The binder covers a helical surface of ClpS, the ATP-dependent Clp protease adapter protein from Leptolyngbyaceae, where nonpolar side chains lie beside acidic ones. Each complex described here is a computed model, so every binding outcome is a prediction rather than a measurement.

Target sequence: MPTSVGTIEKTITSTVREIAPRYRVLLHNDDFNGMEYVVECLVQTVPALTVPQAIDIMMQAHNSGTGLVIICELEHAEFYCESLCSKGLTSTIEPDD

Starting binder sequence: SLRRRIRRFRSEMFEELFELYEDFAEEMRRASPEEREELIEEFREQFERLARRYMRRFRRRFGGRNSRRMFEFMDQIHEGFIEMARAL

Modelled complex:
Amino acid sequence: MPTSVGTIEKTITSTVREIAPRYRVLLHNDDFNGMEYVVECLVQTVPALTVPQAIDIMMQAHNSGTGLVIICELEHAEFYCESLCSKGLTSTIEPDD
Amino acid sequence: SLRRRIRRFRSEMFEELFELYEDFAEEMRRASPEEREELIEEFREQFERLARRYMRRFRRRFGGRNSRRMFEFMDQIHEGFIEMARAL
């Protein structure tokens, strides 16, 4: 049984996650963009998101002012935030504490 | 252009489906645990009825050429709204 191989892979993954700081990518509500456009922007920008997840994020922003897009390392968070802003949306990042 | 007209159609459709969801969500906030399953099923039926109306209108206005992509979009938003409905 290749149990030792699976254990090594899990250990490496856990170690990388522990040392990489995490950032929240946020979407803020705005009155200028239609809901369908917001959903489209999210799925085009963030490959990990499905349409149902993008709808939920858009709804969070609509209902409470801010929706959580994704939690990831800084470099990806900056890329997603900049890309969303370039599409006319309002996005920021912050440390995930 | 044709692309702009289709996007406007999708936006109008999404807004109406979203309004249906918001009305349902308000009802769910007031619902007893016993009422929730019935409300979810009523929402599903209303959503599907409205979606069918929009799909018929789409075919009439834009023909069958783009119906596959439109159907795929409808299927995805249906899944999304039902997931959100059940999470309330």

The target's nonpolar residues here are M35, V39, V51, P52, I55, M58 and M59, and its acidic ones are E36, E40 and D56. The 88-residue binder faces them with its first and third helices. Each step makes substitutions in the working design, the best so far, and is compared with it.

## Step 1: Positions 61, 83 and 84

Q: What does R61E/E83Q/M84V do to the starting binder?

A: Predicted affinity increases, and this becomes the working design. In helix 3, M84 lies against target I55 and M59, whereas the shorter V84 meets D56 and M59. Binder F81 also gains contact with M59. Position 83 only grazes target P52 in either form, and position 61, in helix 2, has no lasting target contact. Closer packing around M59 may help, but the three substitutions share the credit.

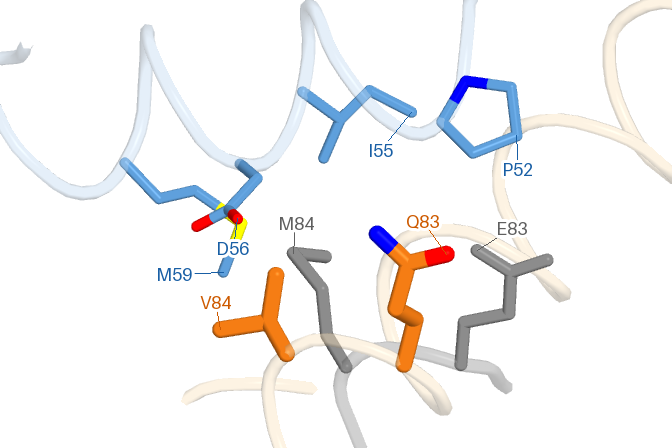
M84V and E83Q are shown with target P52, I55, D56 and M59, with old side chains gray, new ones orange and target residues blue. In every panel, a dashed line is a polar contact in that particular model; a bond that most other predictions lack is treated as absent in the text.

## Step 2: Position 10

Q: How does R10L fare in helix 1?

A: Predicted affinity decreases sharply, and no reliable pose emerges. R10 rests against target E36 and forms a salt bridge with it. Leucine is shorter and uncharged, so losing that pairing is a likely cause. R10 stays.

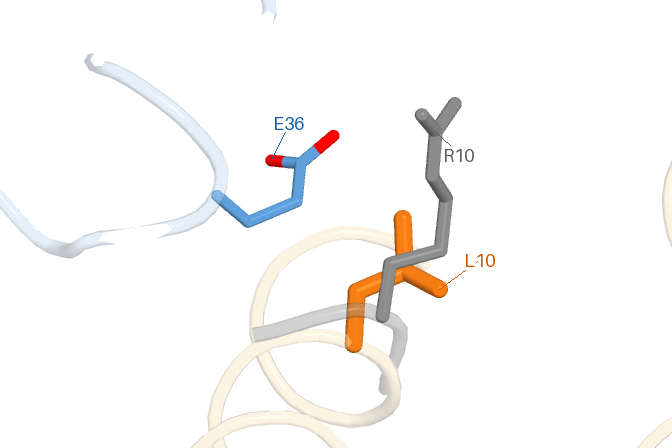
R10L is shown with target E36, the variant laid onto the earlier design's pose.

## Step 3: Position 78

Q: What follows from H78F in helix 3?

A: There is a large increase in predicted affinity, and F78 joins the working design. Neither side chain makes steady contact with the target, but binder R10 gains a salt bridge to target E40. Phenylalanine may improve packing within the binder and so position its helices better, though the contacts do not establish this.

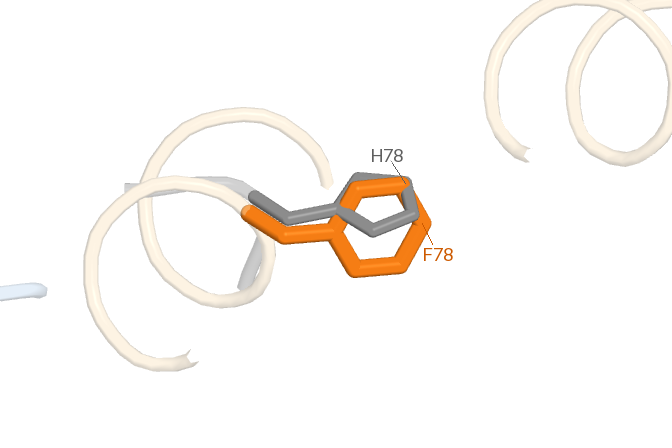
H78F is shown with no target residue close enough to be drawn.

## Step 4: Position 76

Q: What is the effect of Q76F?

A: It decreases predicted affinity greatly, leaving the binder's placement uncertain. Q76, in helix 3, lies against target V51. A nonpolar ring might seem a good partner for valine, but it may be too bulky or rigid where the slender, flexible glutamine fits. Q76 is retained.

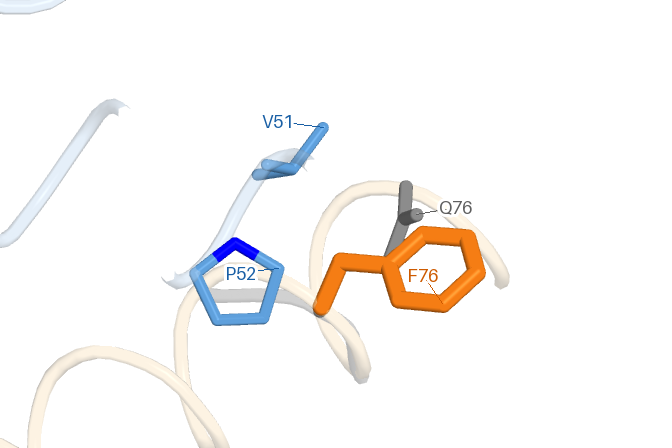
Q76F is shown with target V51 and P52.

## Step 5: Positions 7, 18 and 79

Q: How does R7Q/F18A/E79D compare with the working design?

A: Predicted affinity decreases steeply, with no dependable pose, so the set is dropped. R7 and E79 only brush target E36 and P52, respectively, while F18 presses against M35 and M59. Removing its ring from between these methionines is the most obvious loss, although the substitutions are not tested separately.

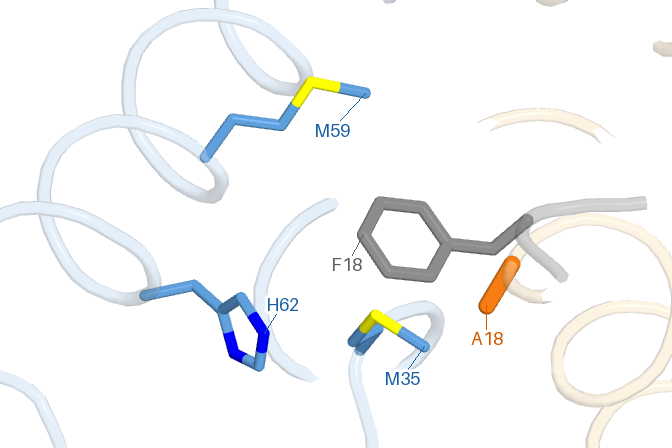
F18A is shown with target M35, M59 and H62, the variant laid onto the earlier design's pose.

## Step 6: Position 10

Q: What happens with R10W?

A: The result is a large decrease in predicted affinity, and the complex cannot be modelled with confidence. R10 now pairs with both target E36 and E40. Tryptophan offers plenty of surface but no positive charge, which probably makes it a poor match for these acids. Arginine remains.

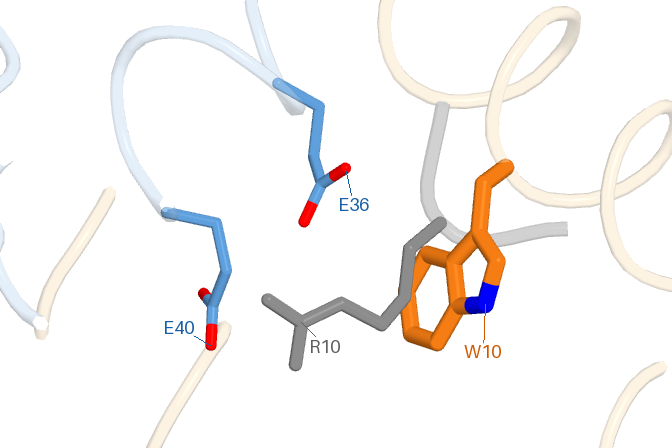
R10W is shown with target E36 and E40, the variant laid onto the earlier design's pose.

## Step 7: Positions 15, 79 and 81

Q: Where does E15Y/E79W/F81L take the design?

A: Predicted affinity decreases greatly, and the variant, lacking a trustworthy pose, is set aside. E15 lies against target M35, E79 skims P52, and F81 covers I55 and M59. The new rings could crowd the edges of the interface, or leucine could leave the space at 81 underfilled. This step cannot distinguish the two.

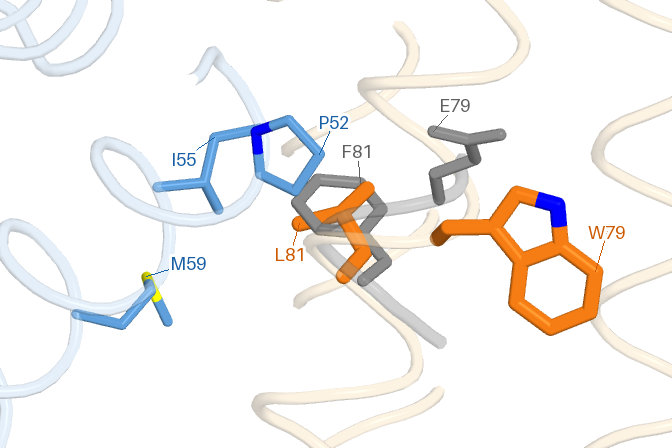
F81L and E79W are shown with target P52, I55 and M59.

## Step 8: Position 14

Q: What does F14S do in helix 1?

A: Predicted affinity decreases sharply, and no convincing pose remains. F14 sits among target M35, E36, V39, I55 and M58, a mostly nonpolar setting that suits an aromatic ring. Small, polar serine would presumably leave that space empty. The working design keeps F14.

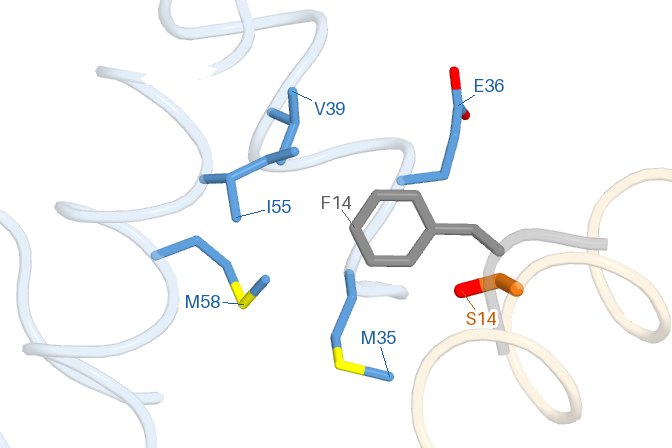
F14S is shown with target M35, E36, V39, I55 and M58, the variant laid onto the earlier design's pose.

## Step 9: Position 21

Q: How does the binder respond to Y21V?

A: Its predicted affinity decreases by a wide margin. Y21, in helix 1, rests on target M59, which valine scarcely reaches. Binder F18 gains contact with target H62, and binder E22 forms a hydrogen bond to N63. However, R10 loses its bridge to E40, F14 leaves M58, and F73 leaves E36. The tyrosine seems to help seat the whole binder, and it stays.

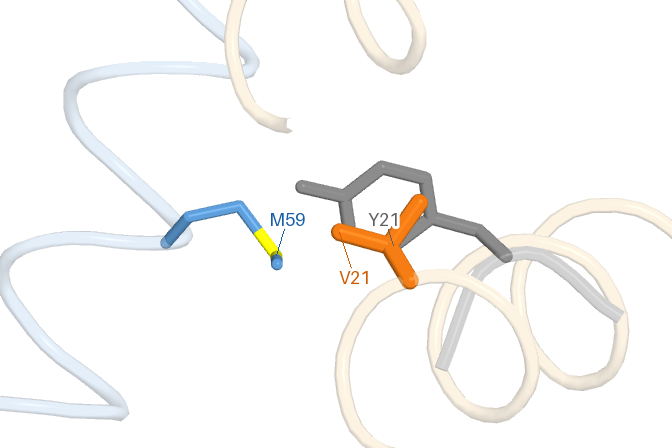
Y21V is shown with target M59.

## Step 10: Positions 11, 14 and 21

Q: What comes of S11R/F14M/Y21A?

A: A large decrease in predicted affinity follows, with no credible pose, and nothing is carried forward. S11 only just reaches target E36. Arginine there could in principle pair with the acid, but the variant also gives up the F14 ring in its nonpolar pocket and the Y21 ring on M59. Those losses plausibly dominate, though none is isolated here.

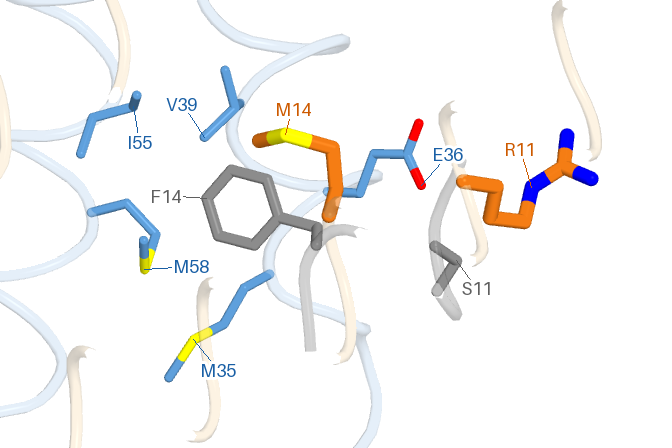
F14M and S11R are shown with target M35, E36, V39, I55 and M58.

## Step 11: Positions 14, 15 and 21

Q: What is the outcome of F14Y/E15P/Y21K?

A: Predicted affinity decreases greatly, and the binder adopts a different pose. Y14 meets target C85 instead of the pocket around M35 and I55. P15 has no stable contact where E15 touched M35, and K21 trades M59 for salt bridges with target E78 and E82. Proline may distort helix 1, while the added hydroxyl and charge may suit the nonpolar site poorly. The set is discarded.

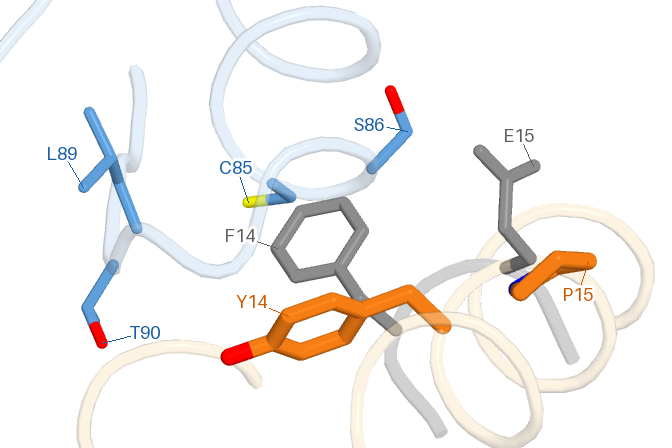
F14Y and E15P are shown with target C85, S86, L89 and T90, the old binder laid onto the new pose.

## Step 12: Positions 14, 80 and 81

Q: How does F14H/G80S/F81V perform?

A: Predicted affinity decreases steeply and the pose is unresolved, so the working design stands. Histidine brings a smaller, polar ring to the F14 pocket, and valine has less reach than F81 toward target I55 and M59. Serine adds a side chain where G80 passes near P52 and I55. Any of these could contribute.

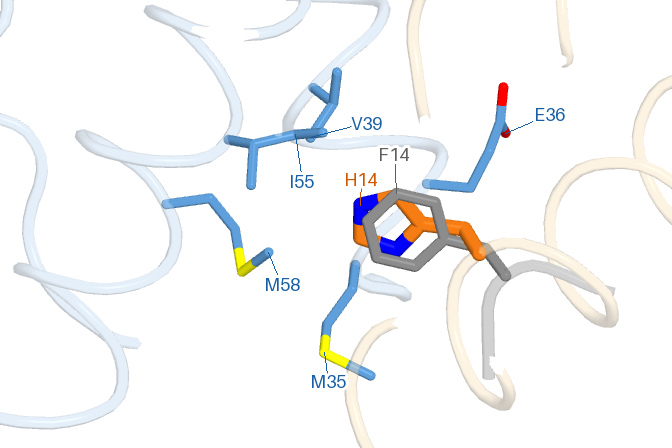
F14H is shown with target M35, E36, V39, I55 and M58, the variant laid onto the earlier design's pose.

## Step 13: Positions 10, 11 and 18

Q: What do the substitutions R10K/S11N/F18W bring?

A: They bring a large decrease in predicted affinity and are not kept. K10 preserves the contact and salt bridge with target E36 but misses E40. N11 grazes G34 and M35 as well as E36, and W18 adds H62 to its M35 and M59 contacts. Meanwhile, binder F14 loses V39. Lysine's shorter reach or a shift caused by tryptophan may outweigh the extra contacts.

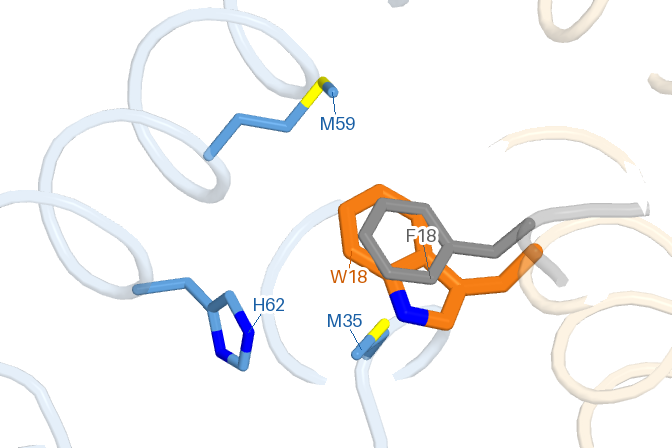
F18W is shown with target M35, M59 and H62.

## Step 14: Position 7

Q: What does R7Y change near the start of helix 1?

A: Predicted affinity decreases sharply, so R7 remains. The arginine has only a glancing contact with target E36, and tyrosine has no consistent one, which hardly explains so large an effect. Positive charge near the acidic patch may matter. In the starting design, R7 does form a salt bridge with target E40.

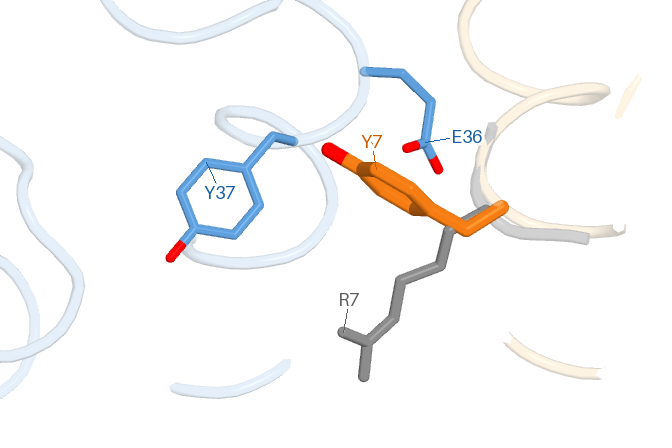
R7Y is shown with target E36 and Y37.

## Step 15: Position 10

Q: What results from R10V?

A: Predicted affinity decreases greatly, without a reliable pose, and R10 is kept. Valine cannot replace the salt bridges to target E36 and E40. Since leucine and tryptophan behave alike despite their different sizes, the missing charge is the simplest common explanation.

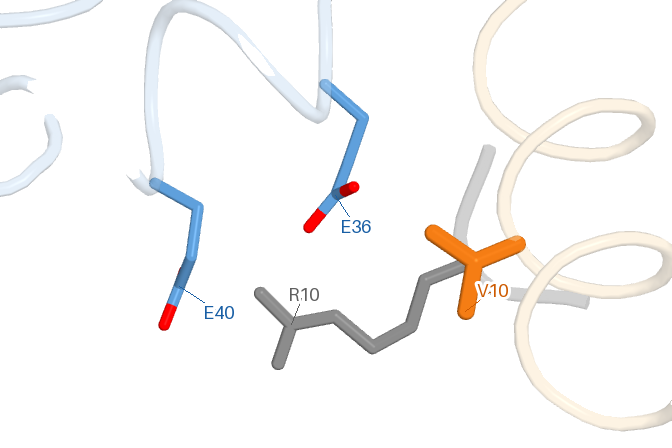
R10V is shown with target E36 and E40, the variant laid onto the earlier design's pose.

## Step 16: Positions 55 and 73

Q: How does M55L/F73Y affect the complex?

A: Predicted affinity increases, and both substitutions enter the working design. F73, in helix 3, lies against target E36. Y73 keeps that contact, adds a hydrogen bond to E36 and also reaches V51. Binder position 55, in helix 2, makes no steady target contact before or after. A hydroxyl beside a carboxylate is a plausible source of the gain, but an indirect effect of L55 cannot be excluded.

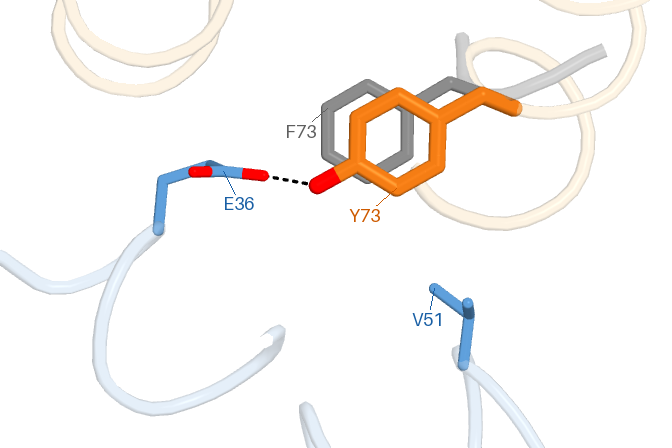
F73Y is shown with target E36 and V51.

## Step 17: Position 81

Q: What does F81M do in helix 3?

A: It causes a large decrease in predicted affinity, so F81 stays. Phenylalanine spans target I55 and M59, whereas methionine holds only M59. Binder F18 picks up H62, but Y73 no longer packs against E36. Being nonpolar appears insufficient here, and the ring's breadth probably matters.

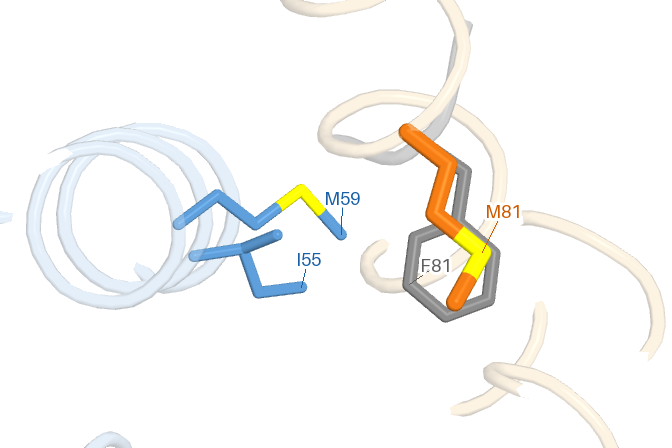
F81M is shown with target I55 and M59.

## Step 18: Positions 76 and 80

Q: How does Q76F/G80A fare?

A: Predicted affinity decreases sharply, and the pair is not adopted. Q76 contacts target V51 and P52, but F76 keeps only V51. A80 presses on P52, which glycine merely skirts along with I55. Binder Q83 and V84 also gain P52 and F18 gains M58, yet F14 loses V39 and I55, and Y73 loses its packing on E36. Added bulk may tilt the binder away from its central contacts, and Q76F alone is already unfavorable in step 4.

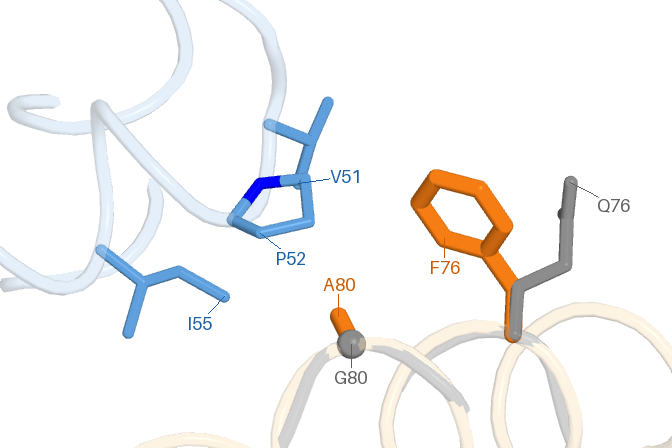
Q76F and G80A are shown with target V51, P52 and I55, the old binder laid onto the new pose.

## The resulting design

The best design overall comes from step 16 and carries M55L/R61E/F73Y/H78F/E83Q/M84V. Its interface is modelled with confidence, and its predicted affinity is far above that of the start.

Final binder sequence: SLRRRIRRFRSEMFEELFELYEDFAEEMRRASPEEREELIEEFREQFERLARRYLRRFRREFGGRNSRRMFEYMDQIFEGFIQVARAL

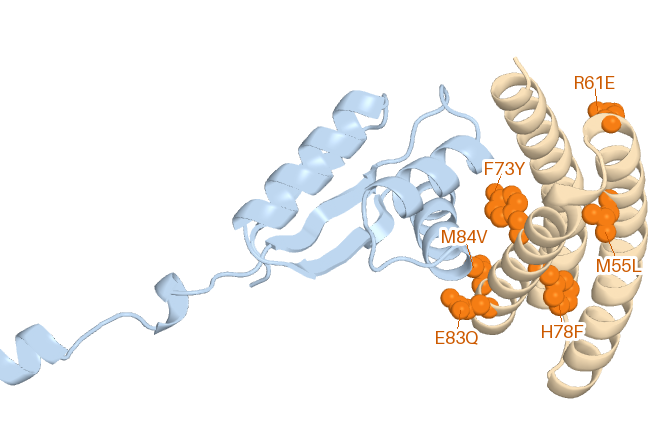
The whole final complex is shown with the target pale blue, the binder pale orange and side chains that differ from the start as orange spheres.

## What this target wants

The predictions favor aromatic side chains over the target's nonpolar patch: binder F14 among M35, V39, I55 and M58, F81 across I55 and M59, and Y21 on M59. F18 spans M35 and M59, though it is only ever changed alongside other residues. At the acidic edge, they favor R10 bridging E36 and E40, R7 nearby and, with less certainty, Y73 hydrogen bonding to E36.

Along helix 3, the preferred design places Q76 on target V51 and P52, I77 on I55, E79 on P52, and V84 on D56 and M59. Phenylalanine at 78 is strongly favored despite making no steady target contact.

The predictions argue against removing the positive charge at 7 or 10, shrinking the rings at 14, 21 or 81, and putting a bulky ring at 76. New contacts at the rim do not appear to compensate for disturbing the central ones.